# Minibinder edits on a helical face of a Zf-RVT protein

The binder covers a helical surface of the Zf-RVT domain-containing protein from Cephalotus follicularis, where aromatic and aliphatic side chains lie among charged and polar ones. It is an 87-residue minibinder that meets this surface mainly through its third, fourth and fifth helices. All structures and binding effects here are computed, and only experiments could confirm them.

Target sequence: MVWREVLLMCNIVRPLLSWAEEVLWMSTHARGSAFHHTVRRLAFAATVYHLWMERNRRCFMNAFLPCQEIIRLVKQDVCGKLASGNSYPSCDRYHSLCVNWGVPLVEVN

Starting design: MMEKIEEAAEKAIKKEISNEEIVKVLEEGIEKVKSKSVRERARLFVEMNRKNEAILVILLLYIAARISSSDKEFDKVFDKVIEFLLQ

Predicted starting complex, target first:
């Protein structure tokens, strides 16, 4: 559930895969210097971190964090990193990504 | 510091690093994180997971994402961690 929403926020529309297949997909589709690849790498790192840490804690607690709360934490991490001075040229693809992640839109042209 | 994180991930791929050595790298990297609340949470997660190599390597990735000064630095760590997870 969380990972599906994160993929949608990265403008990736595909069926969910097993853990091993998701890792493999990222090894080929989150590489390169383009802005959307940077977003994918950051989103992967934050999502895996928050899901693993929450799952580890769940073994000993009666409560789940709601999916929206985990997504909020992922968003906070990714937006915070991107906002540290990353400015990209305006284009349709990058405008959607910036909106999804809450990154300020900047006119560079 | 990013070189130390990348080296730790590479050594984890090769089975040439102990969990305690990874923890040492993590503790050093965590001190570079600007946010106090993130540092405190990360320290706790290291202690909770000292015996789980996979989680420690995932923490290397997360700390690298927080402290990297360039996407190129982060991408190098990302590549090693992905390789580790795929083996």
């Amino acid at each position: 559930m969380v990972w599906r929403e994160v993929l949608l926020m990265c403008n990736i529309v595909r069926p969910l895969l097993s853990w091993a297949e998701e890792v493999l997909w990222m090894s080929t589709h989150a590489r390169g210097s383009a802005f959307h690849h940077t977003v994918r790498r950051l989103a992967f790192a934050a999502t895996v971190y928050h899901l693993w840490m929450e799952r580890n804690r769940r073994c000993f607690m009666n409560a789940f964090l709601p999916c929206q709360e985990i997504i909020r934490l992922v968003k906070q991490d990714v937006c915070g990193k991107l906002a540290s001075g990353n400015s990209y040229p305006s284009c349709d693809r990058y405008h959607s990504l910036c909106v999804n992640w809450g990154v300020p839109l900047v006119e560079v042209n | 510091m990013m070189e130390k994180i990348e080296e730790a991930a590479e050594k984890a791929i090769k089975k040439e690093i102990s969990n305690e050595e990874i923890v040492k790298v993590l503790e050093e990297g965590i001190e570079k994180v600007k946010s106090k609340s993130v540092r405190e949470r990360a320290r706790l997660f290291v202690e909770m997971n000292r015996k789980n190599e996979a989680i420690l390597v995932i923490l290397l990735l997360y700390i690298a994402a927080r402290i990297s000064s360039s996407d190129k630095e982060f991408d190098k760590v990302f590549d090693k961690v992905i390789e580790f997870l795929l083996q």

Each mutant is made from and compared with the working design, the best design so far.

## Tyrosine in place of Ala42

This mutant scores far below the starting design. Ala42, on helix 3, only grazes target Tyr49, and with tyrosine there the binder has no reliable predicted placement. A second large ring may simply not fit.

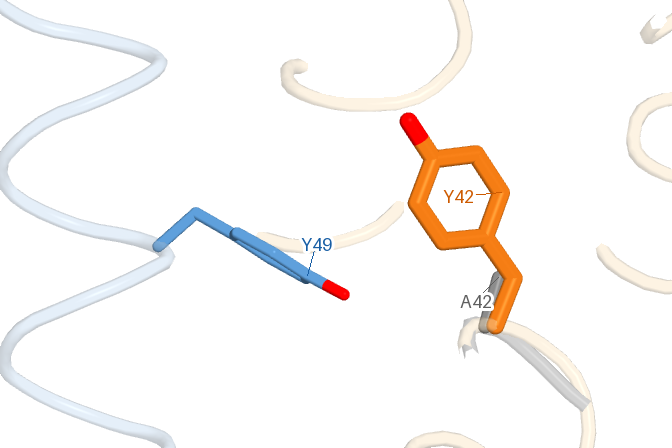
Tyrosine (orange) in place of Ala42 (gray) beside target Tyr49 (blue), overlaid on the earlier pose. Throughout, dashed lines are the polar contacts of just the one model drawn; the text counts only contacts that most of the models share.

## Tryptophan in place of Phe78

Tryptophan comes out ahead in the prediction and enters the working design. On helix 5, Phe78 rests against target Ala30, Arg41 and Phe44. The larger indole keeps the last two and trades Ala30 for Met26, perhaps filling this patch better. Elsewhere, binder Ile58 gains target Trp19, while binder Asp75 and Ile82 lose their packing against target Arg41 and Phe44, respectively.

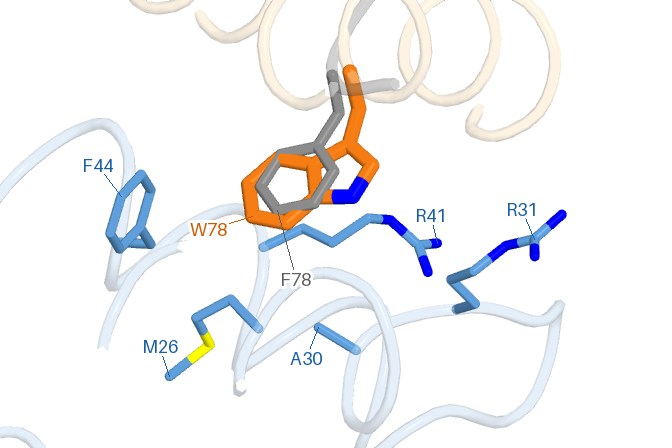
Tryptophan in place of Phe78, with target Met26, Ala30, Arg41 and Phe44.

## Lysine in place of Leu85

The mutant is expected to be a much weaker binder. Leu85, near the end of helix 5, lies against target Trp19 and Val23. Lysine leaves the complex uncertain, plausibly because these nonpolar neighbors cannot replace the water around its charge.

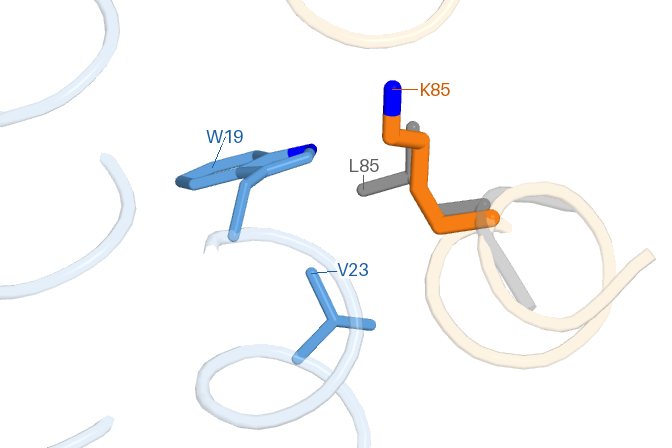
Lysine in place of Leu85, with target Trp19 and Val23.

## Glutamate in place of Ser68

This edit scores far below the working design. From a binder loop, Ser68 hydrogen-bonds to target Lys81 through both backbone and side chain. Glutamate could in principle pair with lysine, yet no dependable pose emerges, suggesting that serine's short reach matters more than an opposite charge.

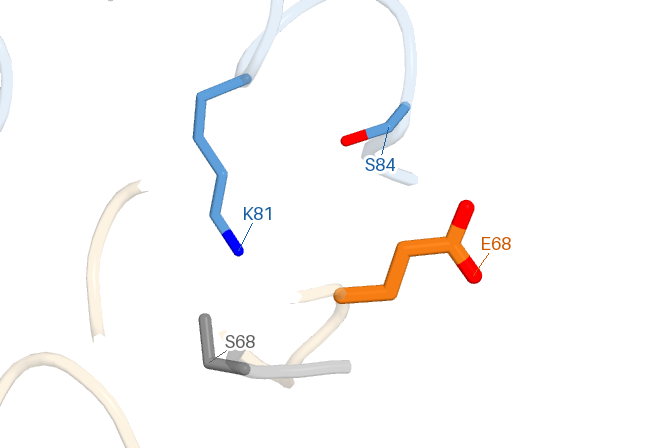
Glutamate in place of Ser68, with target Lys81 and Ser84.

## Valine in place of Ile55, leucine in place of Tyr62, proline in place of Leu85

Together these come out far behind in the prediction. In the working design, Ile55 touches target Trp52, Tyr62 meets target Ala46, Tyr49 and Asp77, and Leu85 covers target Trp19 and Val23. The mutant cannot be placed with confidence. Leucine cannot make the tyrosine's hydrogen bond to Asp77, and proline may distort helix 5, but no single edit can be blamed.

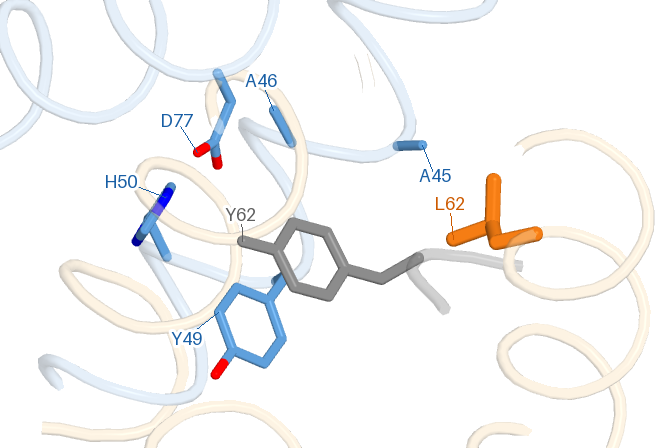
Leucine in place of Tyr62, overlaid on the earlier pose, with target Ala46, Tyr49 and Asp77.

## Alanine in place of Ile55

Alanine scores above the working design and is carried forward. Both side chains contact target Trp52 from helix 4. With the smaller one, binder Leu44 gains target Met53 and Met61, and binder Met48 gains target Met53, although binder Ile58 loses target Trp19. Less bulk here may let helix 3 settle closer.

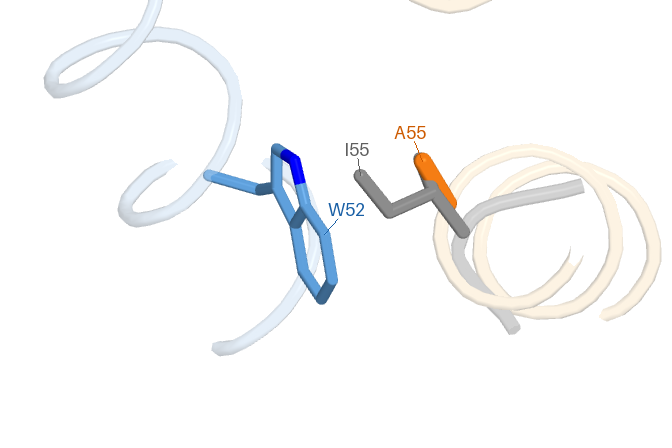
Alanine in place of Ile55, with target Trp52.

## Asparagine in place of Asp71

A much weaker binder is expected from this edit. Asp71, on helix 5, touches and hydrogen-bonds to target Thr38 and forms a salt bridge with target Arg41. Asparagine has a similar shape without the charge, but the mutant yields no trustworthy complex, so the contacts cannot show whether charge is the cause.

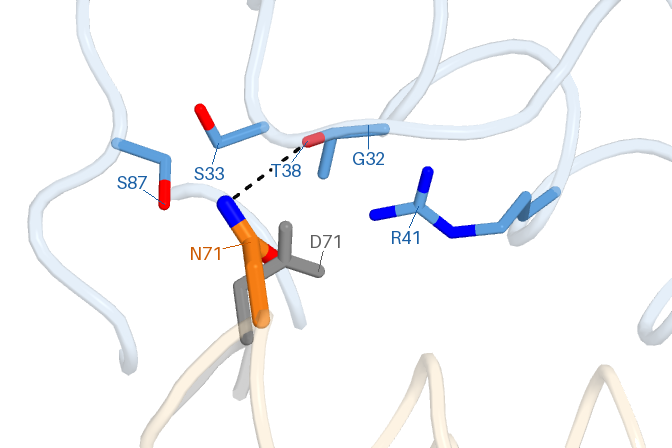
Asparagine in place of Asp71, with target Thr38 and Arg41.

## Leucine in place of Phe45

Leucine falls far behind in the prediction. Phe45 extends from helix 3 onto target Tyr49, Trp52 and Met53, and without it the binder's position is unresolved. Leucine is also hydrophobic, so the breadth and flatness of the ring probably matter.

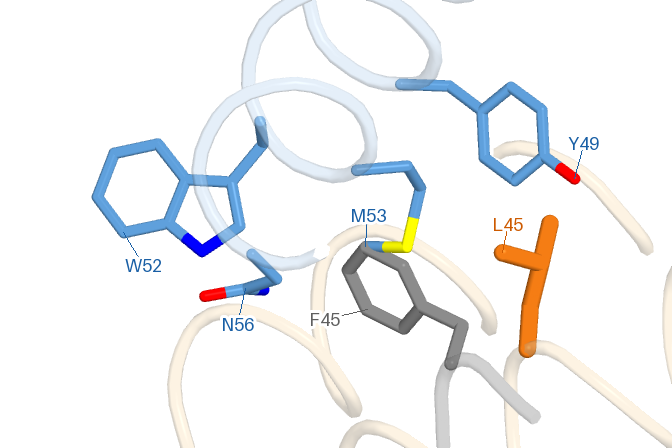
Leucine in place of Phe45, with target Tyr49, Trp52 and Met53.

## Phenylalanine in place of Tyr62

The mutant scores far below the working design. The ring, on helix 4, still lies against target Ala46, Tyr49 and Asp77, but the hydrogen bond to Asp77 disappears, and binder Leu44 loses target Met61. Since the edit removes only a hydroxyl, that hydrogen bond is the likeliest explanation.

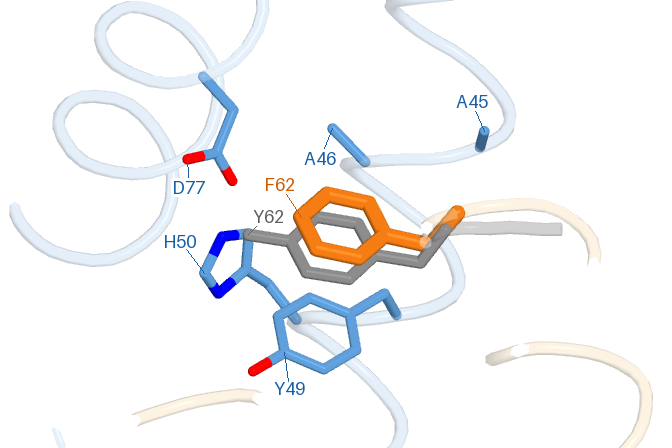
Phenylalanine in place of Tyr62, with target Ala46, Tyr49 and Asp77.

## Leucine in place of Phe74

This mutant is expected to bind much more weakly. Phe74, on helix 5, presses against target Arg41 and Leu42, whereas the leucine version finds no reliable arrangement. A smaller, branched side chain may cover those residues poorly.

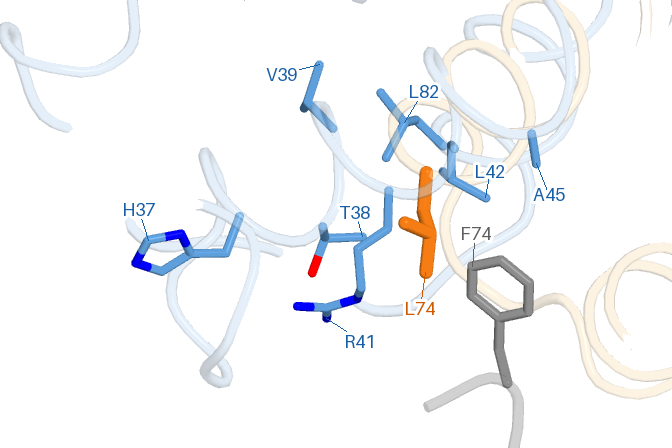
Leucine in place of Phe74, overlaid on the earlier pose, with target Arg41 and Leu42.

## Lysine in place of Ala42, histidine in place of Asp71, lysine in place of Leu85

The combination scores far below the working design. It alters positions facing target Tyr49, the Thr38 and Arg41 pair, and the Trp19 and Val23 patch, and leaves the binding mode uncertain. Lysine at binder position 85 is already very costly alone and may suffice here; the other edits' effects cannot be separated.

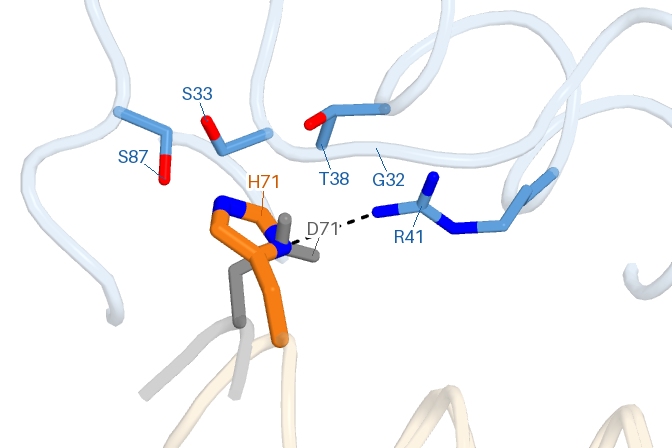
Histidine in place of Asp71, with target Thr38 and Arg41.

## Serine in place of Arg41, proline in place of Phe45, valine in place of Ala55

In the prediction, this mutant comes out far behind. Binder Arg41 only brushes target Tyr49 and Met53, Phe45 rests on both and on target Trp52, and Ala55 also meets that tryptophan. After the edits, no pose is convincing. Proline removes an aromatic ring and a backbone hydrogen-bond donor from helix 3, making it a plausible but unproven cause.

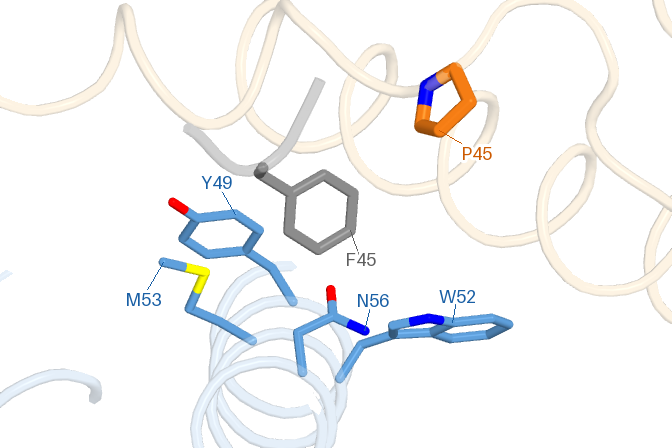
Proline in place of Phe45, overlaid on the earlier pose, with target Tyr49, Trp52 and Met53.

## Tryptophan in place of Asn52

Here tryptophan scores far below the working design. Asn52 sits in a binder loop, just within reach of target Trp52. The new ring finds no lasting partner, while binder Met48 loses target Met53 and binder Leu61 loses target Phe44. The bulk seems to disturb existing packing without adding any.

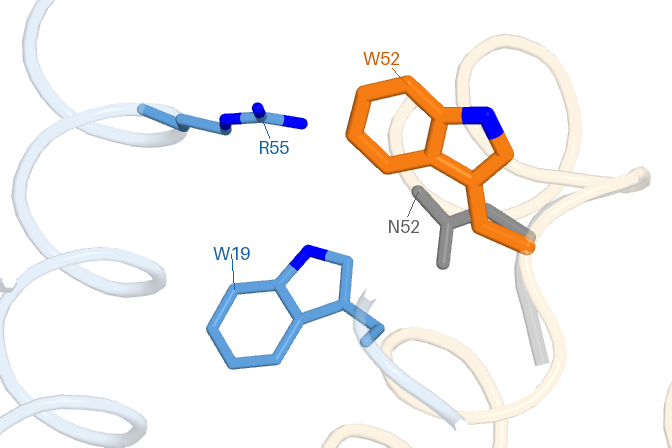
Tryptophan in place of Asn52, with the old binder overlaid on the new pose, near target Trp19 and Arg55.

## Isoleucine in place of Asn49

The expected result is a much weaker binder. Asn49, on helix 3, hydrogen-bonds to target Trp52 and Asn56. Isoleucine's side chain can make neither bond, which may be why the mutant has no well-defined placement.

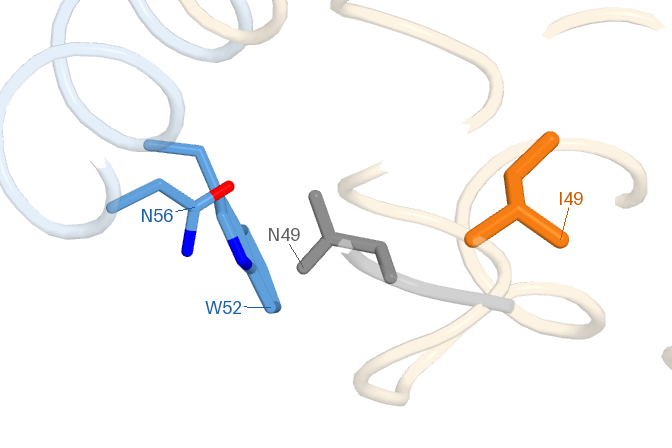
Isoleucine in place of Asn49, overlaid on the earlier pose, with target Trp52 and Asn56.

## Threonine in place of Asp71

Threonine scores about level with the working design and is not kept. It merely skims target Thr38, giving up the hydrogen bond there and the salt bridge to target Arg41. Binder Leu61 and Ile82 also lose target Phe44 and Val23, respectively. The salt bridge thus appears dispensable, and lost charge alone cannot explain the asparagine result.

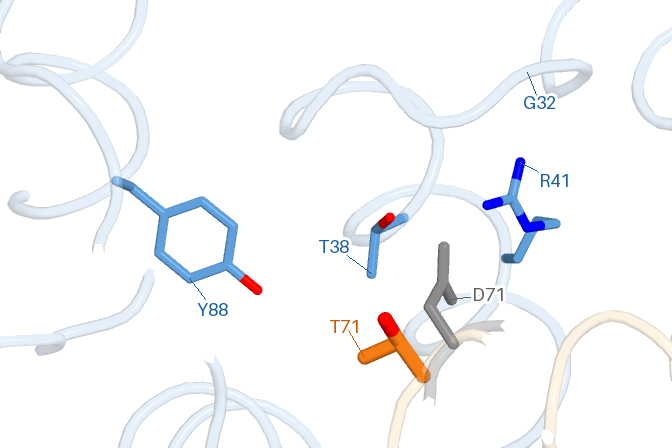
Threonine in place of Asp71, with target Thr38 and Arg41.

## Arginine in place of Leu59

Arginine lands far behind in the prediction. Leu59, on helix 4, sits against target Tyr49, and the mutant gives no credible complex. A long, charged side chain is probably hard to bury in the space that leucine occupies.

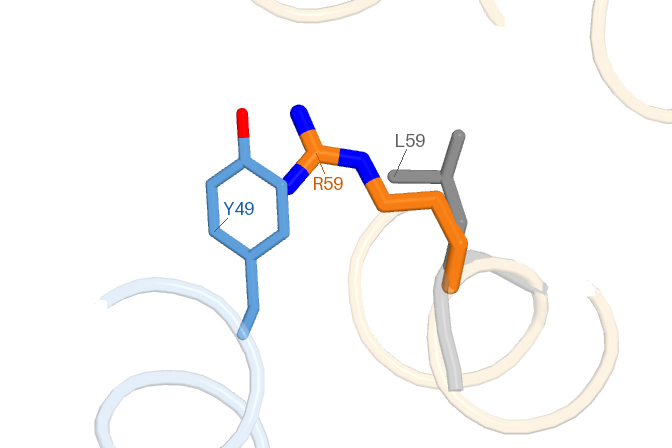
Arginine in place of Leu59, overlaid on the earlier pose, with target Tyr49.

## Methionine in place of Asp71

This mutant is expected to be a stronger binder and becomes the working design. Methionine gives up aspartate's hydrogen bond and salt bridge, and lies against target Thr38 and Leu42. Binder Arg66 gains packing against target Asp77 and a hydrogen bond to its backbone, while binder Leu61 and Ile82 lose the same contacts as with threonine. A flexible nonpolar chain that reaches target Leu42 may explain the advantage, though asparagine's steep drop remains unexplained.

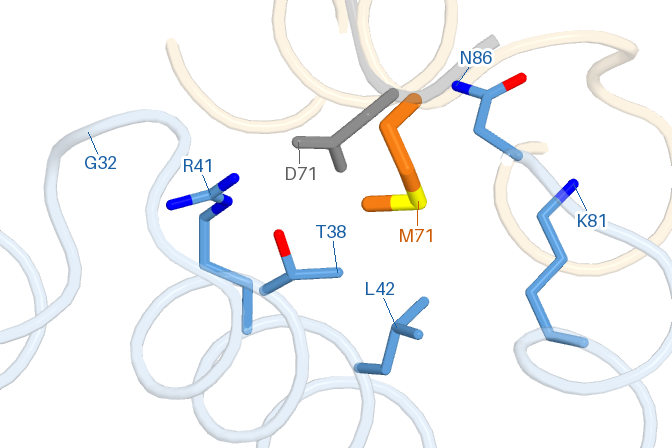
Methionine in place of Asp71, with target Thr38, Arg41 and Leu42.

## Leucine in place of Met48, methionine in place of Ala54, leucine in place of Ala65

The mutant scores above the working design, and all three edits are kept. On helix 3, Leu48 retains target Asn56 and Phe60 but lets go of target Met53 and Met61. On helix 4, Met54 lies against target Trp19 and Trp52, where alanine hardly reaches the latter. Leu65 trades a backbone hydrogen bond to target Lys81 for packing against target Leu42 and Asp77.

Binder Met71 also gains target Lys81 and binder Phe74 gains target Ala45, while binder Arg66 loses its newly added contacts. Broader nonpolar coverage may account for the gain, which belongs to the edits as a set.

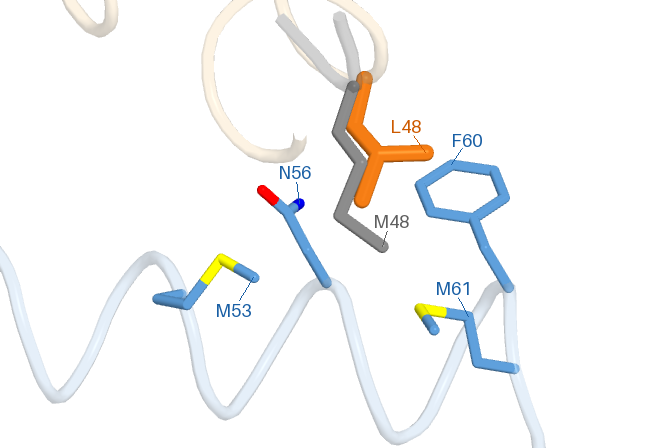
Leucine in place of Met48, with target Met53, Asn56, Phe60 and Met61.

## The resulting design

The best design overall carries Leu48, Met54, Ala55, Leu65, Met71 and Trp78. It scores far above the start, and its interface is predicted with confidence.

Final sequence: MMEKIEEAAEKAIKKEISNEEIVKVLEEGIEKVKSKSVRERARLFVELNRKNEMALVILLLYIALRISSSMKEFDKVWDKVIEFLLQ

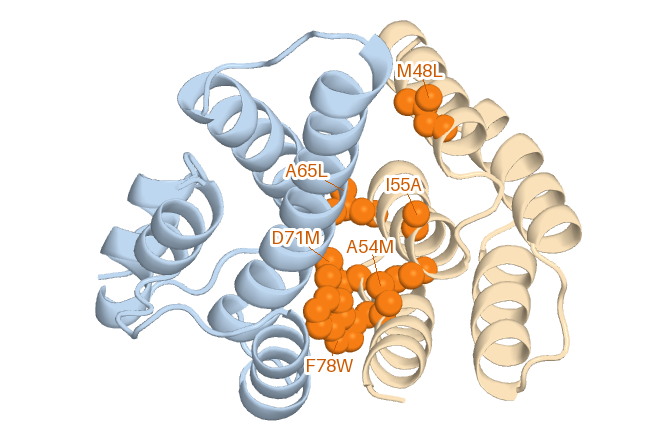
The whole final complex, with the target pale blue, the binder pale orange and side chains that differ from the start as orange spheres.

## What the predictions favor against this target

The predictions favor a broad hydrophobic face with aromatic anchors: binder Phe45 against target Tyr49, Trp52 and Met53, binder Phe74 against target Leu42, and binder Trp78 against target Met26, Arg41 and Phe44. Binder Leu59 and Leu85 cover target aromatic rings, and methionine is the best residue tried at binder position 71. Size preferences are local: alanine beats isoleucine at position 55, while larger nonpolar residues at 54 and 65 are favored in combination with Leu48.

They also favor keeping specific polar partners: binder Tyr62 for target Asp77, binder Asn49 for target Trp52 and Asn56, and binder Ser68 for target Lys81.

On the binder, the predictions argue against removing those hydrogen-bonding groups, placing positive charge at 59 or 85, shrinking the rings at 45 or 74 to leucine, adding large rings at 42 or 52, and using asparagine at 71. Helical prolines also look risky, although they appear only alongside other edits.